The target is a GNAT family N-acetyltransferase from Xanthomonadaceae.

Target sequence: MEVEHQAQAIQTVAALAQDTRSLLCIYSRELDPGLLDAPAVLDALRALAVHHRGAQIRILMQDPLVPQRAGSALLTLAQRLPSSFVLRAVDEPVDRSYAGAFVASDGGGYYFRPLGHRFEGEAELAAPGRSRQLRDEFGRFWERARPCTELRALGL

Starting minibinder sequence: MNLSDEELIDIVLNSTAKEVKELYEKYKKELSREVLSVMMYVVRAEMAKKEDSPEYKEMFKLYEAIQAYYLKK

Modelled complex:
């Protein structure tokens, strides 16, 4: 499925969060203003955290200071649900230059954008092989990442 | 220009994409990576609000220019 516009992207990410059982992986440079802070997405992430005890929403970002300074609603949500949200920042220079963005759910779905500043990308709600590939790739970035010292003032 | 990064970040966070463009074009060689990151954020946030507008293509060009410069710096 091709995603071209903001409304489709919002619906897609909300659906991925709704289908998640225990792990949702989000790789986003500055937490995607207009997407990851959209009410439908925030509501779905809240529901995931509340409904699925032990579920993790893992967020990896290249520029964590920017959403902190901007007062991102996603960070506000994470502060209220600290047992469910795990945030890390990219530490390696080669990883910081990564242009893409993606969301991958252990429910078998994914949303991948080759250029993370655009909404254009591909998504499938039921593609477990592709979703696992993205979650494995996320895991390799995640292991190289660092805790977000920028977010300590928020209790994260 | 005699503004700290903190002062510039506050200005950029309260700017339109047009105002960001003016600041970027005038001062780009003096801007830190941190200020450029905030500029990209502000432009992207306005793009998301105005996807159907005639300004969208100009904001997109601006975002890509700032990002390319940011990644080289």
């Amino acid at each position: 499925m091709e995603v071209e516009h903001q409304a489709q992207a919002i619906q897609t990410v909300a659906a991925l969060a709704q289908d998640t059982r225990s792990l949702l992986c989000i790789y986003s440079r500055e937490l995607d203003p207009g997407l990851l802070d959209a009410p439908a997405v925030l509501d779905a992430l809240r529901a995931l955290a509340v409904h699925h005890r032990g579920a993790q929403i893992r967020i990896l970002m290249q520029d964590p200071l920017v959403p902190q300074r901007a007062g991102s609603a996603l960070l506000t949500l994470a502060q209220r649900l600290p047992s469910s949200f795990v945030l890390r920042a990219v530490d390696e220079p080669v990883d910081r230059s990564y242009a893409g963005a993606f969301v991958a759910s252990d429910g078998g779905g994914y949303y991948f954008r080759p250029l993370g500043h655009r909404f254009e990308g591909e998504a499938e709600l039921a593609a477990p092989g592709r979703s696992r590939q993205l979650r494995d790739e996320f895991g390799r970035f995640w292991e190289r990442a660092r805790p977000c010292t920028e977010l300590r003032a928020l209790g994260l | 220009m005699n503004l700290s990064d903190e002062e510039l970040i506050d200005i950029v966070l309260n700017s339109t994409a047009k105002e960001v463009k003016e600041l970027y074009e005038k001062y780009k060689k003096e801007l830190s990576r941190e200020v450029l990151s905030v500029m990209m954020y502000v432009v992207r946030a306005e793009m998301a609000k105005k996807e159907d507008s005639p300004e969208y293509k100009e904001m997109f060009k601006l975002y890509e220019a700032i990002q390319a410069y940011y990644l080289k710096k």

All structures and outcomes here, whether gains, losses or ties, are computed rather than measured.

## Tyrosine 41 to histidine

Changing the binder's tyrosine 41 to histidine ranks worse than the starting design, our first baseline. From helix 3, Tyr41 lies against the target's Glu30, Pro33, Val66 and Ala70. A smaller, more polar ring probably covers this largely nonpolar patch less well, though the mutant cannot be placed reliably.

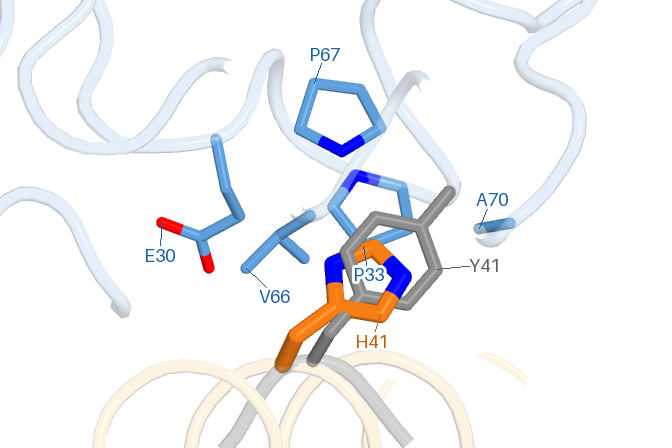
Tyrosine 41 (gray, old) to histidine (orange, new), with target Glu30, Pro33, Val66 and Ala70 in blue. Throughout, dashed lines are the polar contacts of just the one model drawn; a bond that most other predictions lack is treated as absent in the text.

## Tyrosine 70 to serine

Tyrosine 70 to serine, in helix 4, is predicted to be helpful and enters the baseline. The tyrosine hydrogen-bonds to target Asp63, whereas serine makes no lasting contact. That bond is evidently dispensable, but the contacts do not explain the gain.

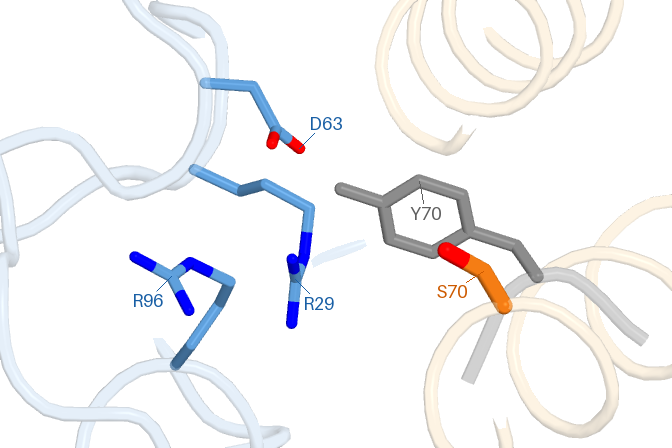
Tyrosine 70 to serine, with target Arg29, Asp63 and Arg96.

## Arginine 44 to lysine

Arginine 44 to lysine, in helix 3, ranks worse and is dropped. The arginine forms a salt bridge with target Asp32, rests against Pro33 and His117, and hydrogen-bonds to the His117 backbone, all near the target's like-charged Arg113. Lysine keeps the charge but lacks the flat guanidinium group. Its contacts are uncertain here, so the cause remains open.

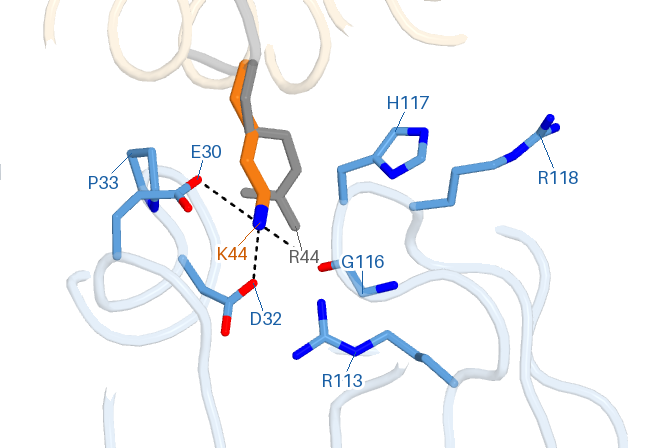
Arginine 44 to lysine, with target Asp32, Pro33, Arg113 and His117.

## Positions 51 and 63

Together, glutamate 51 to tyrosine and tyrosine 63 to leucine rank far worse. In the baseline, the loop residue Glu51 touches target His5 and hydrogen-bonds to the Gln6 backbone, while Tyr63 in helix 4 leans on target His117. The mutant has no dependable binding geometry, and either substitution could be responsible.

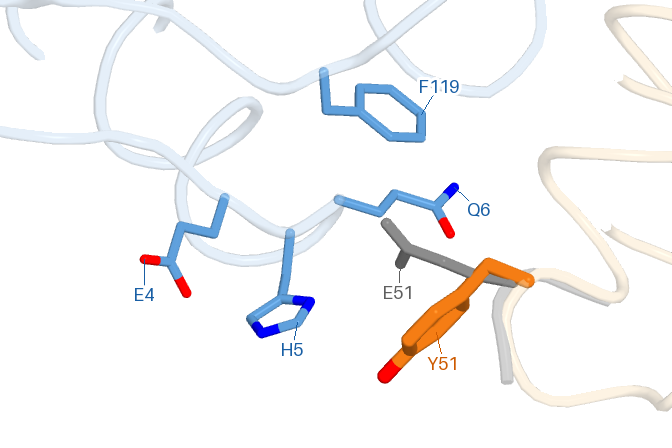
Glutamate 51 to tyrosine, overlaid on the baseline pose, with target His5, Gln6 and Phe119.

## Positions 9 and 41

Pairing isoleucine 9 to threonine with tyrosine 41 to glycine is predicted to be very harmful. Ile9, in helix 1, lies along target Arg69, and Tyr41 covers the patch around target Pro33 and Val66. Both substitutions remove nonpolar surface, and glycine may also loosen helix 3. Their effects cannot be separated, and the mutant's placement is unresolved.

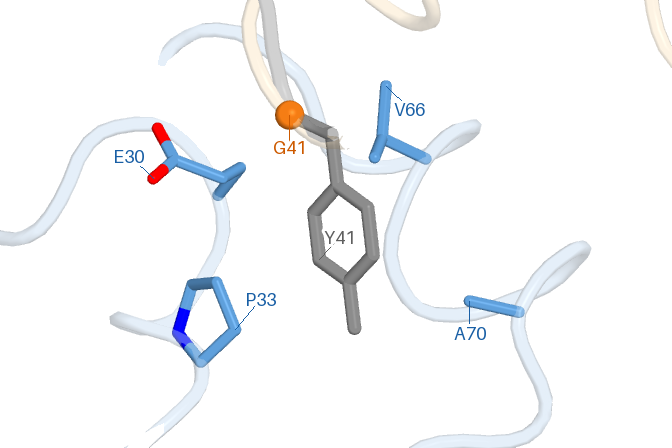
Tyrosine 41 to glycine, overlaid on the baseline pose, with target Glu30, Pro33, Val66 and Ala70.

## Alanine 45 to leucine

The mutant taking alanine 45 to leucine ranks worse. The alanine, in helix 3, sits against target Pro33, yet the larger leucine only grazes it. I read this as a close approach that suits a methyl group better than a branched chain.

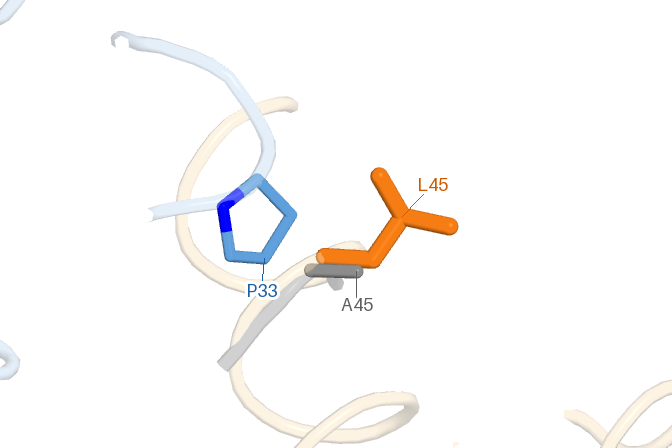
Alanine 45 to leucine, with target Pro33.

## Alanine 48 to phenylalanine

Further along helix 3, alanine 48 to phenylalanine is predicted to be harmful. Ala48 lightly brushes the target's Gln6, Pro33, Gly34 and Phe119. The space among them may be too tight for a ring, although the mutant's geometry is too uncertain to show a clash.

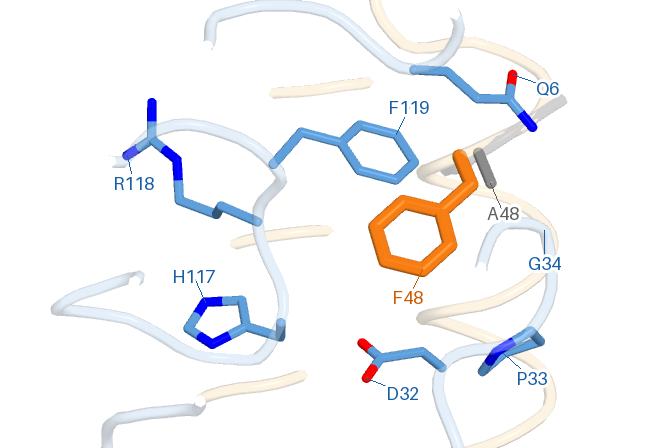
Alanine 48 to phenylalanine, with target Gln6, Pro33, Gly34 and Phe119.

## Positions 10 and 48

Aspartate 10 to tyrosine, combined with alanine 48 to histidine, ranks worse. Tyrosine cannot reproduce the salt bridge from Asp10, in helix 1, to target Arg69, and histidine again puts a ring at binder position 48. Crowding would fit the phenylalanine result, but no trustworthy complex emerges and neither substitution is isolated.

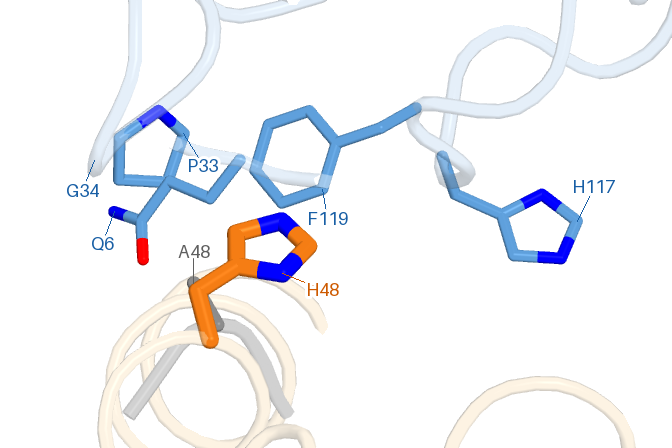
Alanine 48 to histidine, with target Gln6, Pro33, Gly34 and Phe119.

## Serine 37 to alanine

Serine 37 to alanine ranks better and joins Ser70 in the baseline. Both side chains only skim target Asp63 and Val66, so the contacts offer no explanation. Alanine's greater helix propensity may steady helix 3.

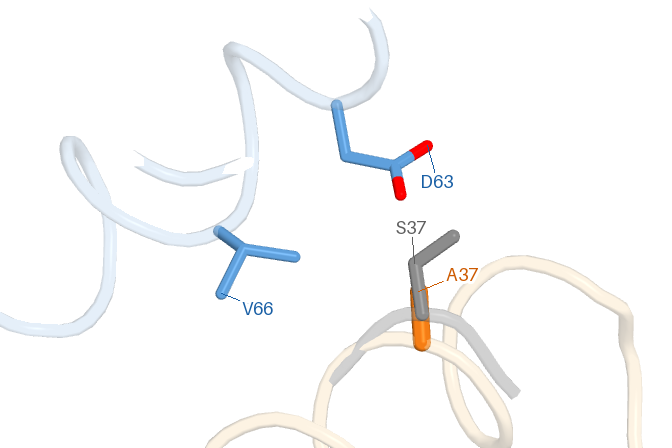
Serine 37 to alanine, with target Asp63 and Val66.

## Arginine 44 to lysine, with Ala37

On this baseline, arginine 44 to lysine is predicted to be helpful and is carried forward. Either residue now forms salt bridges with target Glu30 and Asp32 and lies against Pro33 and His117. Lysine keeps the hydrogen bond to the target's Gly116 backbone but loses that to His117, so the gain has no obvious source. The same substitution ranks worse alongside binder Ser37, which suggests that the preference depends on context.

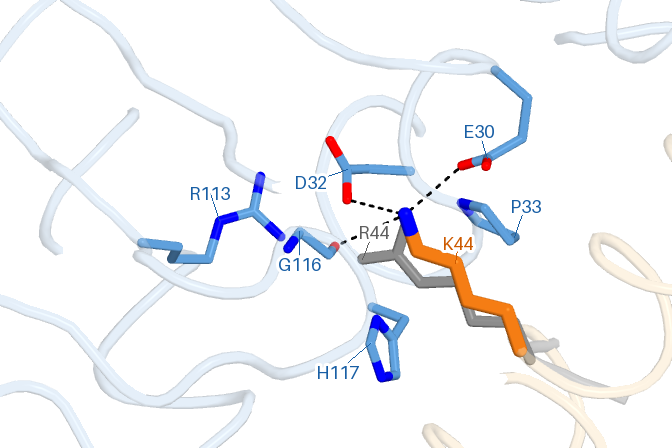
Arginine 44 to lysine, with target Glu30, Asp32, Gly116 and His117.

## Positions 44 and 60

Lysine 44 to arginine with phenylalanine 60 to aspartate ranks better, and both enter the baseline. Arg44 keeps the salt bridge to target Asp32, gives up the one to Glu30 and reaches Phe119. In helix 4, Phe60 lies against target Leu115, His117 and Arg118, whereas Asp60 hydrogen-bonds to His117 and pairs with the charge of Arg118. Elsewhere, binder Met47 now meets target His117, Tyr63 hydrogen-bonds to target Glu30, and Glu64 forms a salt bridge with target Arg118.

Only Asp60 distinguishes this mutant from the earlier baseline carrying Ala37 and Arg44. The aspartate therefore appears useful, probably by complementing target Arg118, while the return to arginine has no demonstrated benefit of its own.

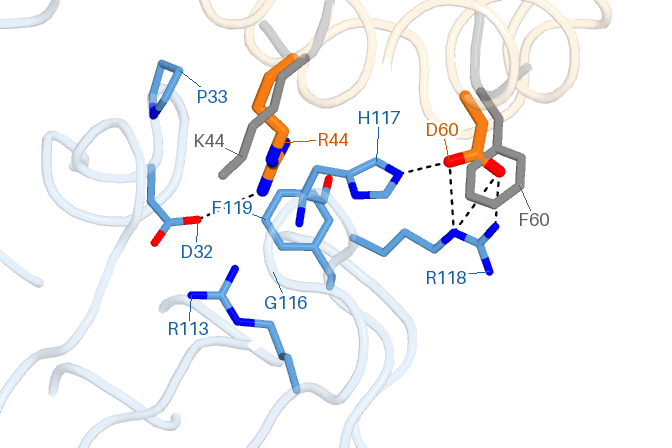
Lysine 44 to arginine and phenylalanine 60 to aspartate, with target Asp32, His117, Arg118 and Phe119.

## Another pair at 44 and 60

A mutant combining arginine 44 to aspartate and aspartate 60 to glutamine ranks far worse. It has no well-defined position on the target, but electrostatics suggests a reason. Asp44 would face target Asp32 with a like charge, and neutral Gln60 cannot keep the salt bridge to target Arg118. How the loss divides between them is unknown.

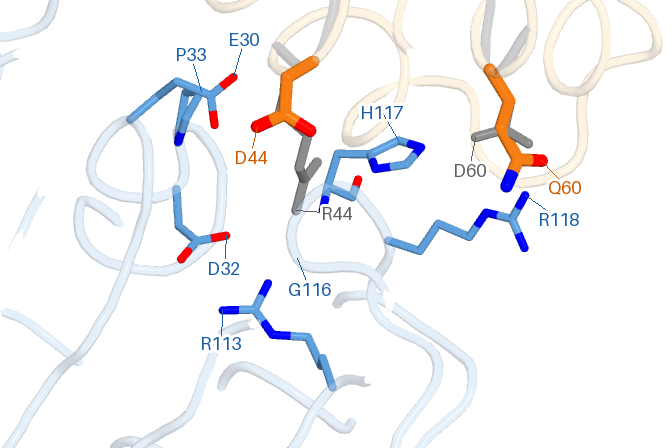
Arginine 44 to aspartate and aspartate 60 to glutamine, overlaid on the baseline pose, with target Glu30, Asp32, His117 and Arg118.

## Leucine 71 to serine

Leucine 71 to serine is predicted to be harmless but brings no gain, so leucine stays. Its contacts from helix 4 to target Arg96 and Ser97 disappear, as does the hydrogen bond from binder Tyr63 to target Glu30, while binder Met40 picks up target Arg29. These changes may be minor or may cancel.

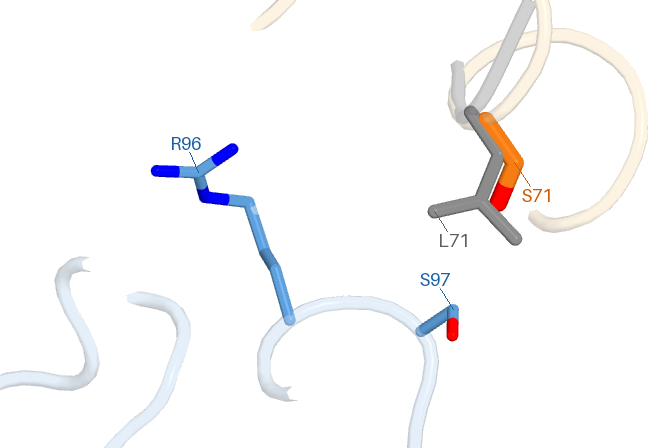
Leucine 71 to serine, with target Arg96 and Ser97.

## Tyrosine 41 to leucine

Converting tyrosine 41 to leucine ranks worse. Leucine still meets target Glu30, Pro33 and Val66 but falls short of Ala70, and the salt bridge from binder Asp10 to target Arg69 is lost. Hydrophobicity alone seems insufficient without the ring's reach.

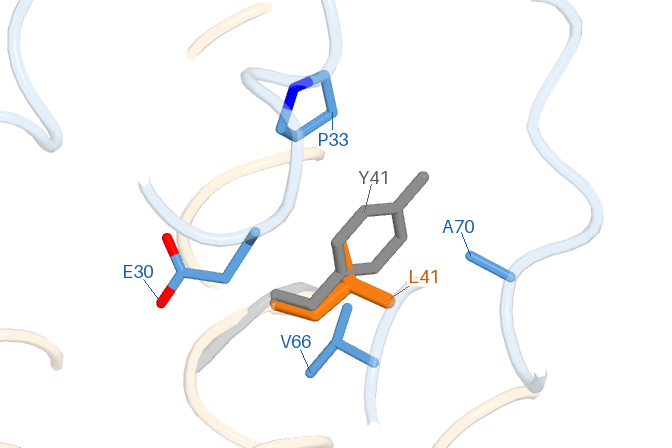
Tyrosine 41 to leucine, with target Glu30, Pro33, Val66 and Ala70.

## Tyrosine 41 to valine

Tyrosine 41 to valine is predicted to be very harmful. Like leucine, valine retains target Glu30, Pro33 and Val66 and misses Ala70. The steeper penalty may reflect its smaller surface and its beta branch, which helices accommodate poorly.

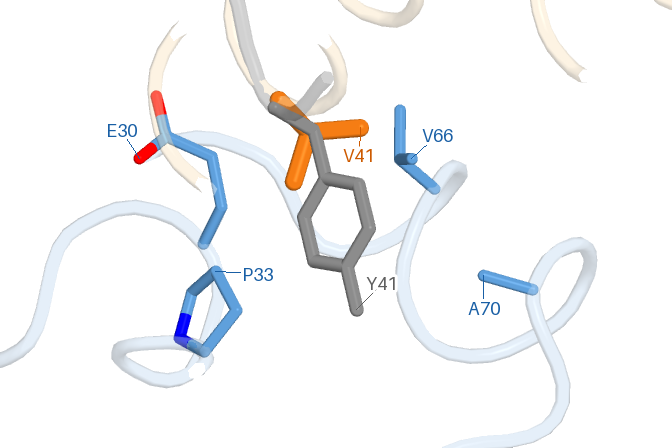
Tyrosine 41 to valine, with target Glu30, Pro33, Val66 and Ala70.

## Aspartate 10 to glutamine

Aspartate 10 to glutamine ranks about level with the baseline and is not adopted. The salt bridge to target Arg69 goes, and glutamine finds no stable partner. Binder Glu6 also pairs with that arginine, which may make Asp10 redundant.

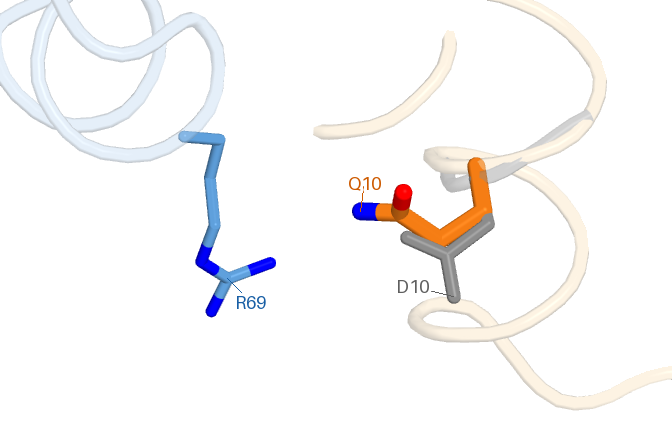
Aspartate 10 to glutamine, with target Arg69.

## What the predictions favor

The best design carries serine 37 to alanine, phenylalanine 60 to aspartate and tyrosine 70 to serine. It ranks far better than the start, and its interface is predicted with confidence.

Final sequence: MNLSDEELIDIVLNSTAKEVKELYEKYKKELSREVLAVMMYVVRAEMAKKEDSPEYKEMDKLYEAIQAYSLKK

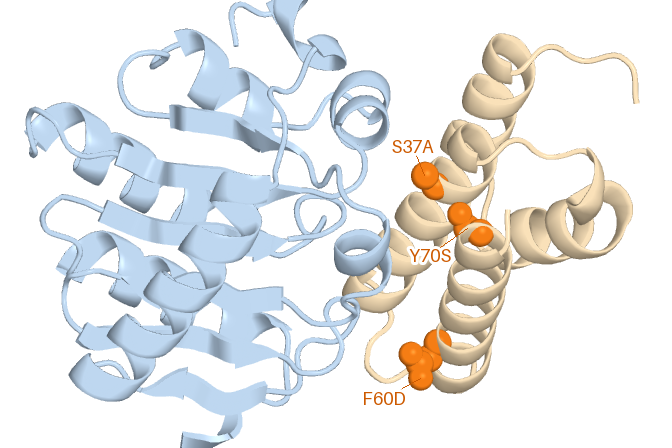
The final complex, with the target pale blue, the binder pale orange and the side chains that differ from the start as orange spheres.

The predictions favor an interface centered on binder helix 3, with tyrosine at 41 spanning target Glu30, Pro33, Val66 and Ala70. Position 44 is best served by a positive charge facing target Asp32, either arginine or lysine depending on context. Alanine is preferred at 37, 45 and 48.

On helix 4, they favor aspartate at 60 beside target His117 and Arg118, and serine over tyrosine at 70. The binder's Glu51 and Tyr63 are worth keeping, though they are tested only together. Helix 1 engages target Arg69 through Glu6, Ile9 and Leu13, while binder positions 10 and 71 each tolerate a neutral polar replacement. The substitutions to avoid are smaller side chains at 41, bulk at 45 or 48 and, probably, a negative charge at 44.